# Antibody Fv variants against a DUF4240 domain-containing protein

Target, a DUF4240 domain-containing protein from Actinomycetes: MTDDGRRDLARMRASARVWPELRCEPGPDAGFPEDVNFERRAEVLRALQHDRRPGDLELVRWLLAQEVAQCRRSWGLAEETQLAGYLLAEYRQVEDVWLQWDLKSANFDTQCGYDGLYLVAAGVTATIEFVRASEHADRDAVLAYLHNADGVPEWSEPELAAWFAARREWFPATPG

Starting Fv, numbered sequentially along each chain: VH: QVQLQHSGGGLEQPGGSLRISCAASGFTLSNQAMSWVRQAPGKGLQWVSTIAGNGGSTHYADSVRGRFTVSRDTSKNMVYLQMNSLRVEDTALYYCVKFGDSEDFWGQGTLVTVSS VL: DIQMTQSPATLSVSPGETVTLSCRASQSVVNFLAWYRHKAGQAPMILVSGATTLQSGAPARFSGSGYGTEFTLTITSLQSEDFAVYYCLQHRNFPLTFGQGTKVEVK

A model of the two together, with the target as the first chain:
Amino acid sequence: MTDDGRRDLARMRASARVWPELRCEPGPDAGFPEDVNFERRAEVLRALQHDRRPGDLELVRWLLAQEVAQCRRSWGLAEETQLAGYLLAEYRQVEDVWLQWDLKSANFDTQCGYDGLYLVAAGVTATIEFVRASEHADRDAVLAYLHNADGVPEWSEPELAAWFAARREWFPATPG
Amino acid sequence: QVQLQHSGGGLEQPGGSLRISCAASGFTLSNQAMSWVRQAPGKGLQWVSTIAGNGGSTHYADSVRGRFTVSRDTSKNMVYLQMNSLRVEDTALYYCVKFGDSEDFWGQGTLVTVSS
Amino acid sequence: DIQMTQSPATLSVSPGETVTLSCRASQSVVNFLAWYRHKAGQAPMILVSGATTLQSGAPARFSGSGYGTEFTLTITSLQSEDFAVYYCLQHRNFPLTFGQGTKVEVK
């Protein structure tokens, strides 16, 4: 985490007009990463890791949406992309299942390495009930994904609690 | 140009151990899921193991869970498969694989033979 | 575990023919489905990802279709290099699973 990340976070909190400066944007040439703003967003995400606030929900949603856009254009799953998903998961909003699905399905690496438990962060039962009642284009795909072959939920509430404990250890709020 | 170069195959006895390796060039491993896929003589392709990028998890086929360990060394850009408690059924050509949406990259394969 | 079942097991055809290969999943894999061609002595080659997306190195004569549990690979105007074994792979859930393969052989 650098002074630039803390400065960008402060600017983004002060005005949403700043956010497009960090949008996912393709570079002119081949190579990794293709997204010219990936490192700037990563530094903001690391600043958020250590300074989470209730008012940052829309900012975290926007940052994760940029990670989705980046993953859809390339391959790989960065640790900071997982951090964005974790920061959003801690707000426990059922409606964020759709953005979490967008990341989970963005490329092969996210399909393999991005945990399905991110989708049910607001609660396993609560998320399934929300998705079932929704008219979202991905409703049936997500419902199928959240259940095993026997038609019962793929994950349990205790598994979700353990998963959050593990993610908090991986992404600690206090600099270590 | 992405390349995956194998090493470490060979002959071993049932119950023995062997480590096979895959050197990646043309990309860095830190953000990449890497997989092992095998093909036994006269059989189809079988997924063996995947190691996700940093912050992610490892996964194994049921037939190898508890016996095989996938790992990586990002400083050397290497992926490893440690195979313990080998069985005759583990005899196969083992591929190191980078699965992708636009392109896959497969190593040439390394042969592991388990026989008494 | 999601089982992938391919049919037919073996297909005997002449060059220039059009063929369709089938892959069925025991539960929905959405579109997390890839097709591979595997020629003896070579590494498998991806042809289709996302059930329908033709890969950059794959010949235009290949096309994929399907969603959920039923998938097909169509090869128009078979060439000599297409006599090989074809596999579908689901990557919705671990363990990742291949179908048992369809061997396409010359008649």

All structures and binding outcomes were computed predictions, not measurements.

1. Heavy-chain phenylalanine 99, which lay against target Phe108, was changed to leucine. The predicted association deteriorated, and the starting design remained the parent sequence. Leucine still reached Phe108, so the shape and area of the phenyl ring probably suited that aromatic partner better.

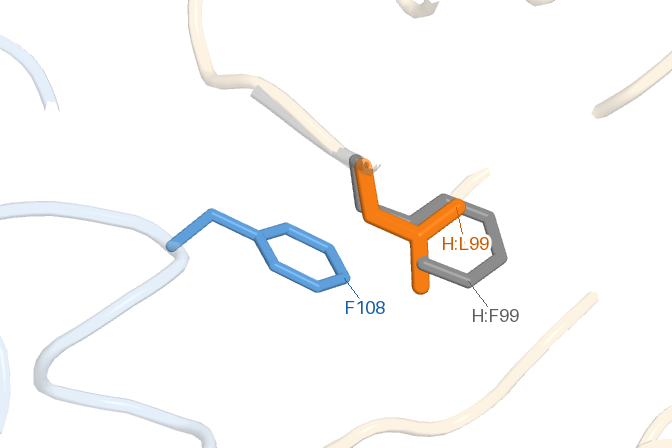
Heavy-chain phenylalanine 99 to leucine beside target Phe108, with the old side chain gray, the new one orange and the target blue. These views use one predicted model apiece and draw its polar contacts as dashes; some don't hold up in repeat predictions, and the text doesn't count them.

2. Light-chain leucine 96, which only grazed target Phe108, was changed to glutamine. The computed verdict was essentially unchanged binding, and the change was dropped. Glutamine met Phe108 more fully, but losses elsewhere may have offset this: heavy-chain Phe27 left target Trp75, and light-chain Arg92 lost its hydrogen bond to the target Ala144 backbone.

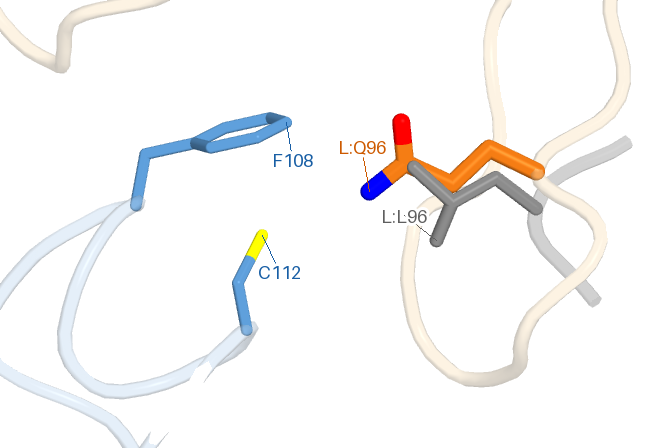
Light-chain leucine 96 to glutamine, with target Phe108 and Cys112.

3. Light-chain phenylalanine 32, in contact with target Trp101, Ser105 and Gln111, was changed to leucine. Relative to the parent sequence, this was predicted to strongly disfavor complex formation, and it was discarded. The mutant could not be placed reliably on the target, leaving its contacts unknown. A broad aromatic face may have been needed to span this patch.

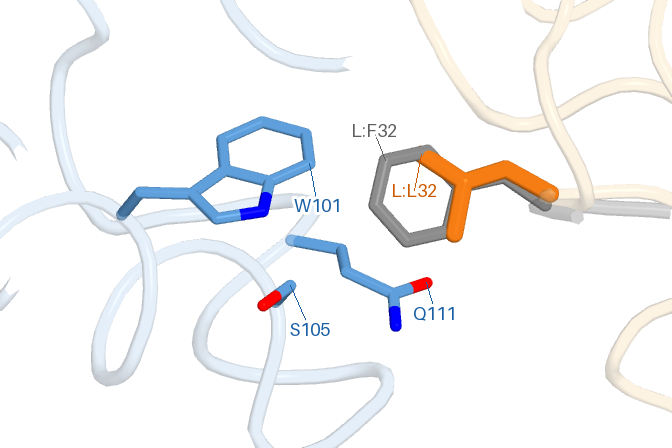
Light-chain phenylalanine 32 to leucine, with target Trp101, Ser105 and Gln111.

4. Heavy-chain phenylalanine 105, which rested on target Trp75, was changed to tyrosine. The modelled hold on the target was about the same, so phenylalanine stayed. Tyrosine kept the Trp75 contact, and its hydroxyl apparently added little.

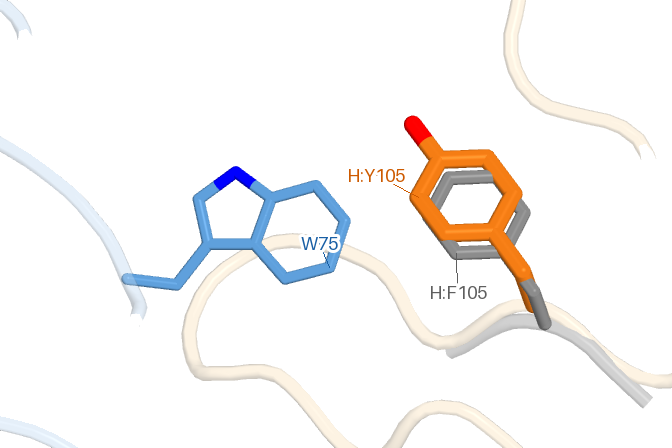
Heavy-chain phenylalanine 105 to tyrosine, with target Trp75.

5. Two light-chain changes came together: valine 30 to isoleucine and phenylalanine 32 to tryptophan. Valine had touched target Trp101 and Ala141, and phenylalanine target Trp101, Ser105 and Gln111. The complex was predicted to be tighter, and this mutant became the parent sequence. Ile30 met target Ala141 and Tyr145, while Trp32 kept the old ring's partners and added target Lys104 and Tyr145. The larger indole plausibly covered this helical surface better, although neither change was tested alone.

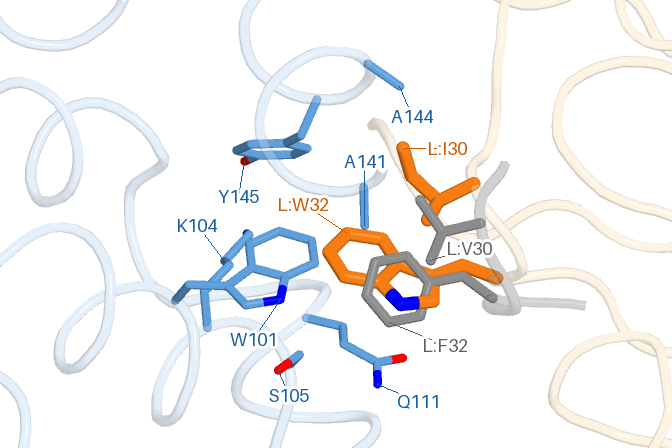
Light-chain valine 30 to isoleucine and phenylalanine 32 to tryptophan, with target Trp101, Lys104, Ala141 and Tyr145.

6. Heavy-chain asparagine 31 to aspartate, lysine 98 to arginine and phenylalanine 105 to glutamine were combined with light-chain arginine 92 to glycine. Asn31 had touched target Ala78 and shared a backbone hydrogen bond with target Leu77. Lys98 and Phe105 had contacted target Trp75, with Lys98 also salt-bridged to target Asp109. Arg92 had lain against target Tyr145 and bonded to its backbone. The mutant was expected to bind far less strongly and was discarded. The Leu77 bond survived and Arg98 still met Trp75, but the salt bridge and Ala78 contact vanished, Gln105 found no steady partner, and Gly92 scarcely reached Tyr145. Any of these losses could have contributed.

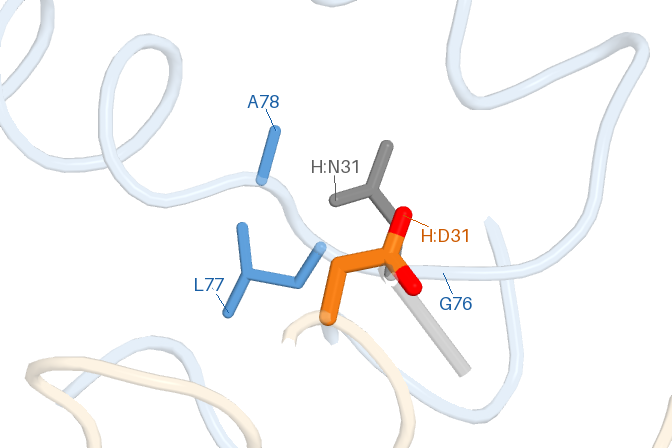
Heavy-chain asparagine 31 to aspartate, with target Gly76, Leu77 and Ala78.

7. Heavy-chain aspartate 101, which touched target Asn107 and hydrogen-bonded to the target Phe108 backbone, was changed to asparagine. The predicted association improved, and the change was carried forward. Asparagine stayed against Asn107 but bonded to the backbone of target Arg72 instead. An amide can donate hydrogen bonds to carbonyls and costs less to bury than a carboxylate, which may explain the gain.

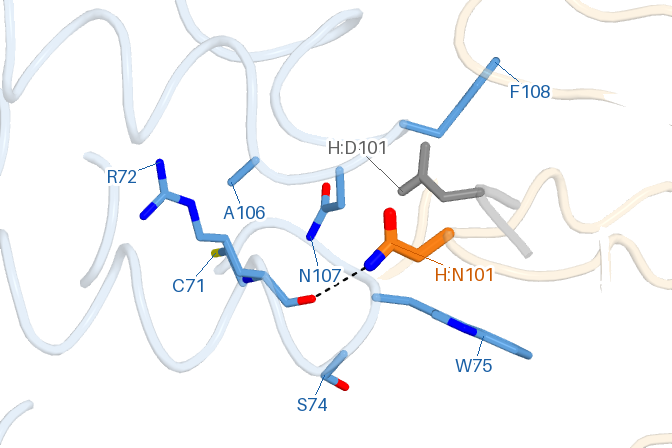
Heavy-chain aspartate 101 to asparagine, with target Arg72, Asn107 and Phe108.

8. Heavy-chain alanine 52, which had no consistent target contact, was changed to leucine. The computed verdict was greatly improved binding, and leucine joined the parent sequence. It settled against target Gly113. Glycine leaves its backbone exposed, so the longer nonpolar side chain probably filled space that alanine could not reach.

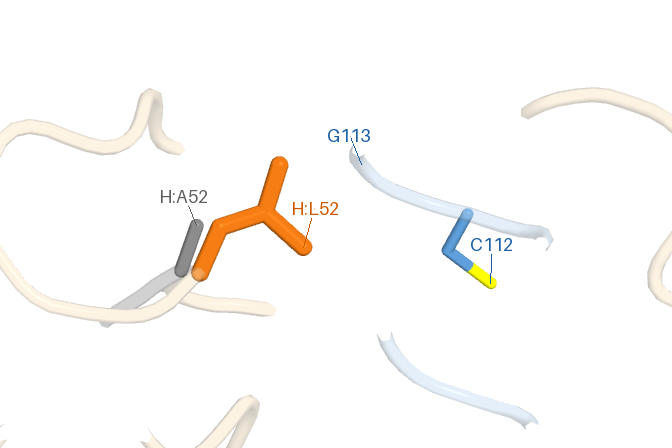
Heavy-chain alanine 52 to leucine, with target Cys112 and Gly113.

9. Heavy-chain glutamine 32 to leucine, glycine 100 to asparagine and asparagine 101 to tryptophan accompanied light-chain leucine 96 to phenylalanine. Gln32 had contacted target Trp75, and Asn101 target Arg72 and Asn107. Gly100 had brushed target Trp75 and Phe108, and Leu96 target Phe108 and Cys112. The modelled complex was about as tight as with the parent sequence, which was retained. Leu32 and Asn100 met Trp75, Phe96 met Phe108, and the new tryptophan spread over target Ser105 through Phe108 and Gln111. The Arg72 bond was lost, and light-chain Trp32 left Ser105, perhaps cancelling the added packing.

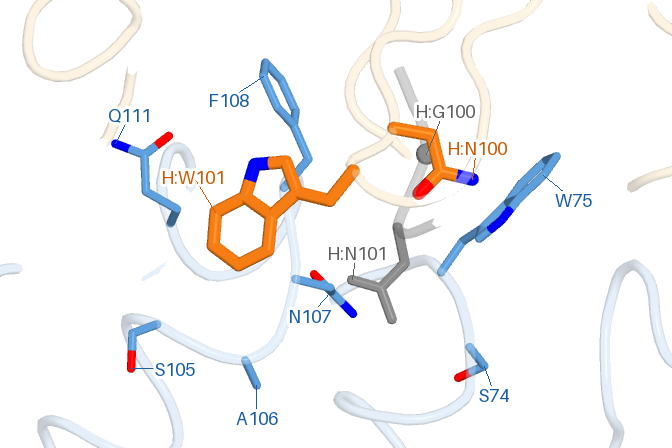
Heavy-chain glycine 100 to asparagine and asparagine 101 to tryptophan, with target Trp75, Asn107, Phe108 and Gln111.

10. Heavy-chain glutamine 32 to leucine was paired with heavy-chain glutamate 103 to glycine. Glutamine had rested on target Trp75, while glutamate had no steady partner. The pair was predicted to leave complex formation largely unaffected and was not kept. Leu32 touched target Phe32 as well as Trp75, and Gly103 skimmed Trp75. Heavy-chain Phe27 lost Trp75, however, suggesting an even trade of contacts.

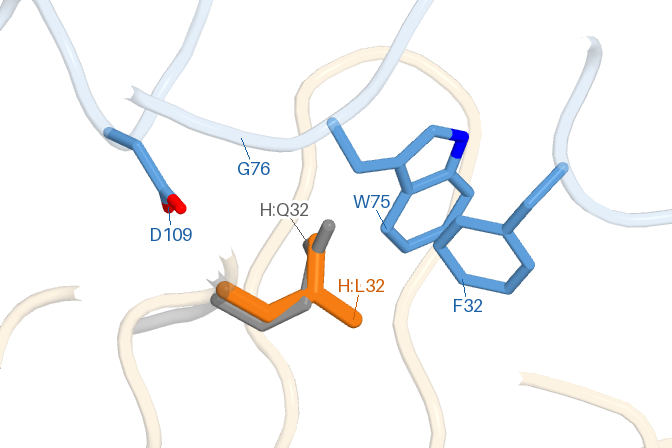
Heavy-chain glutamine 32 to leucine, with target Phe32 and Trp75.

11. Heavy-chain glutamate 103, without a regular target contact, was changed to glycine alone. The predicted hold was essentially unchanged, and the parent sequence stood. Again glycine skimmed target Trp75 while heavy-chain Phe27 lost it. The glutamate side chain seemed dispensable.

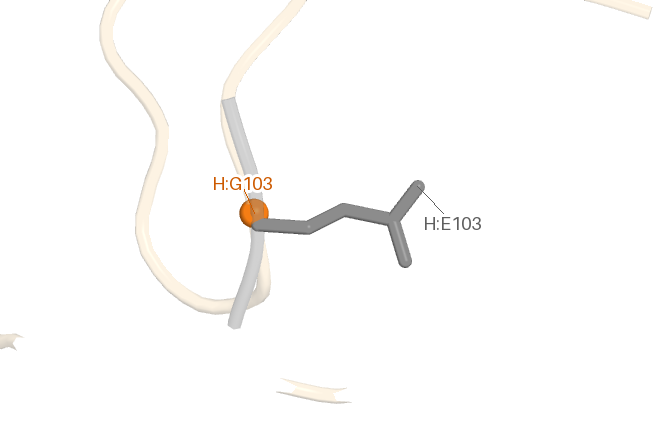
Heavy-chain glutamate 103 to glycine, with no target residue near enough to draw.

12. Heavy-chain serine 102, which made no lasting contact with the target, was changed to glutamate. The mutant was expected to bind about as strongly and was set aside. Glutamate also found no partner, which probably explained why its charge was tolerated.

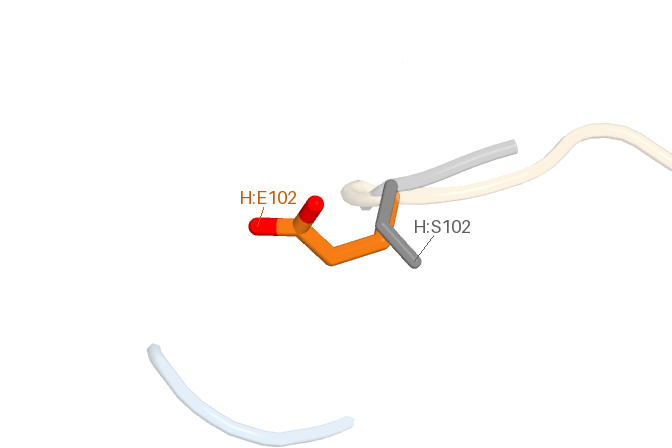
Heavy-chain serine 102 to glutamate, with no target residue in drawing range.

13. Heavy-chain alanine 33, whose backbone hydrogen-bonded to target Asp109, was changed to arginine. The predicted association deteriorated sharply, so alanine stayed. Arginine contacted target Phe108 and formed a salt bridge with Asp109, but the original backbone bond disappeared, as did the one between heavy-chain Asn31 and target Leu77. Its bulk probably disturbed a close backbone fit that the new charge pair could not replace.

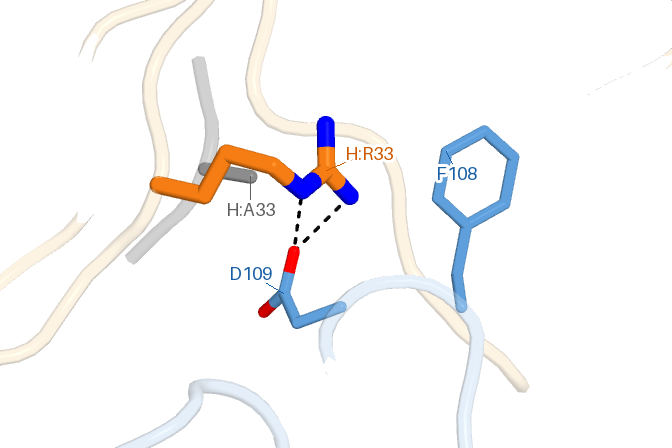
Heavy-chain alanine 33 to arginine, with target Phe108 and Asp109.

14. Heavy-chain glycine 53 to methionine, glycine 55 to serine and phenylalanine 99 to tyrosine came with light-chain phenylalanine 94 to tyrosine. Gly53 had grazed target Leu77, Gly55 had no steady partner, Phe99 had met target Phe108, and Phe94 target Cys112. The complex was predicted to be far looser, and the mutant was discarded. Both tyrosines kept the old partners, and neither Met53 nor Ser55 engaged the target, so the contacts did not explain the drop. Buried hydroxyls or lost glycine flexibility were possible causes.

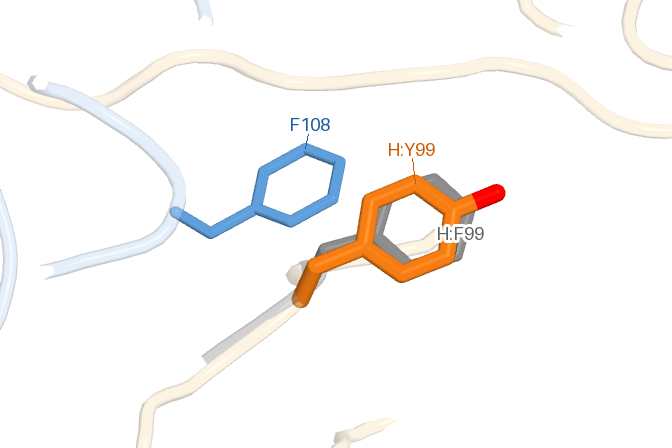
Heavy-chain phenylalanine 99 to tyrosine, with target Phe108.

15. Four heavy-chain changes were combined: glutamine 32 to leucine, asparagine 54 to glycine, glutamate 103 to glycine and aspartate 104 to serine. In the parent sequence, only Gln32 among these had a steady contact, with target Trp75. The set was predicted to favor complex formation, and all four were carried forward. Leu32 kept Trp75, Gly103 and Ser104 brushed it, and Gly54 lightly touched target Leu77 and Glu79. Heavy-chain Asn101 exchanged target Arg72 and Asn107 for packing against target Phe108 and a hydrogen bond to target Gln111. Since Leu32 with Gly103 had been neutral, the gain probably required Gly54, Ser104 or both, perhaps by letting the loops reseat.

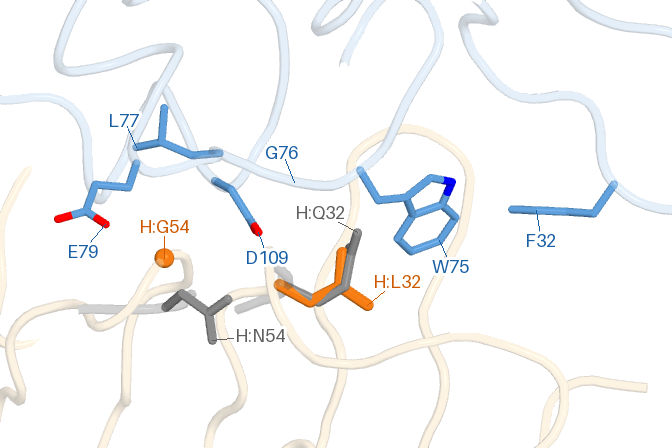
Heavy-chain glutamine 32 to leucine and asparagine 54 to glycine, with target Trp75, Leu77 and Glu79.

16. Heavy-chain glycine 100, in marginal contact with target Trp75 and Phe108, was changed to arginine. The modelled hold was about the same, and glycine stayed. Arginine lay against Trp75, heavy-chain Phe27 regained that residue, and heavy-chain Lys98 bonded to its backbone. Why these additions brought no gain was unclear.

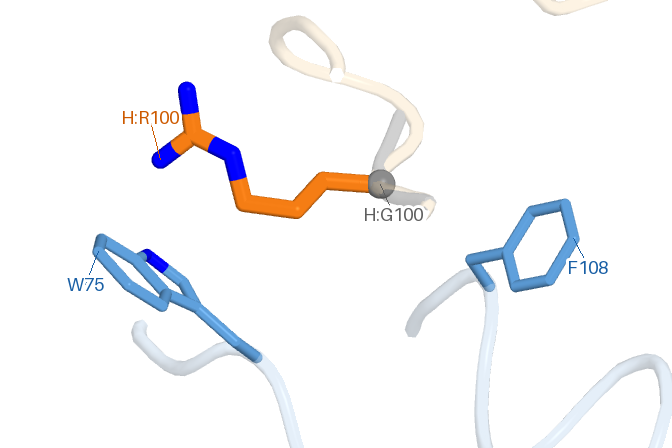
Heavy-chain glycine 100 to arginine, with target Trp75 and Phe108.

The best design was mutant 15, with a confidently modelled interface and far better predicted binding than the start. It carried heavy-chain Leu32, Leu52, Gly54, Asn101, Gly103 and Ser104, and light-chain Ile30 and Trp32.

Final sequence: VH: QVQLQHSGGGLEQPGGSLRISCAASGFTLSNLAMSWVRQAPGKGLQWVSTILGGGGSTHYADSVRGRFTVSRDTSKNMVYLQMNSLRVEDTALYYCVKFGNSGSFWGQGTLVTVSS VL: DIQMTQSPATLSVSPGETVTLSCRASQSVINWLAWYRHKAGQAPMILVSGATTLQSGAPARFSGSGYGTEFTLTITSLQSEDFAVYYCLQHRNFPLTFGQGTKVEVK

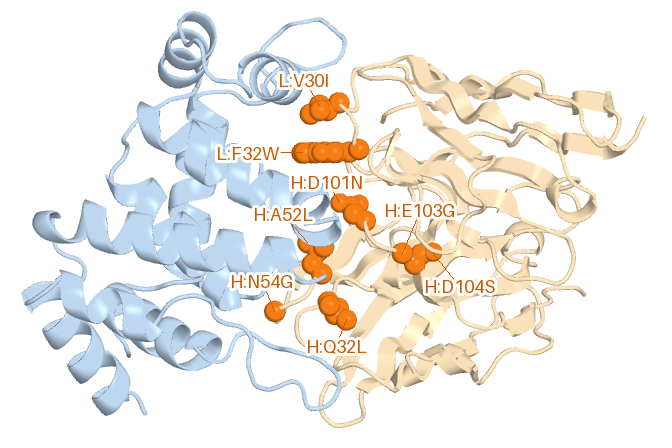
The final complex, with the target pale blue, the binder pale orange and side chains that differ from the start as orange spheres.

The predictions favored nonpolar cover for the target's aromatic residues: heavy-chain Leu32 and an aromatic ring at heavy-chain 105 against target Trp75, heavy-chain Phe99 against target Phe108, and light-chain Ile30 with Trp32 across target Trp101 and Tyr145. The clearest single gain came from heavy-chain Leu52 over target Gly113, next to where light-chain Phe94 met target Cys112. A neutral amide was preferred to aspartate at heavy-chain 101. The best design also kept polar links from heavy-chain Lys98 to target Asp109, light-chain His91 to target Gln111, and light-chain Arg92 to the backbone around target Tyr145.

The predictions disfavored leucine in place of the rings at heavy-chain 99 and light-chain 32. They also disfavored arginine at heavy-chain 33, where a small residue seemed to preserve backbone bonds to target Leu77 and Asp109. Replacing heavy-chain Lys98 or light-chain Arg92, enlarging heavy-chain Gly53 or Gly55, and placing tyrosine at heavy-chain 99 or light-chain 94 were suspect, but were tested only in groups. Extra contacts alone did not reliably improve predicted binding.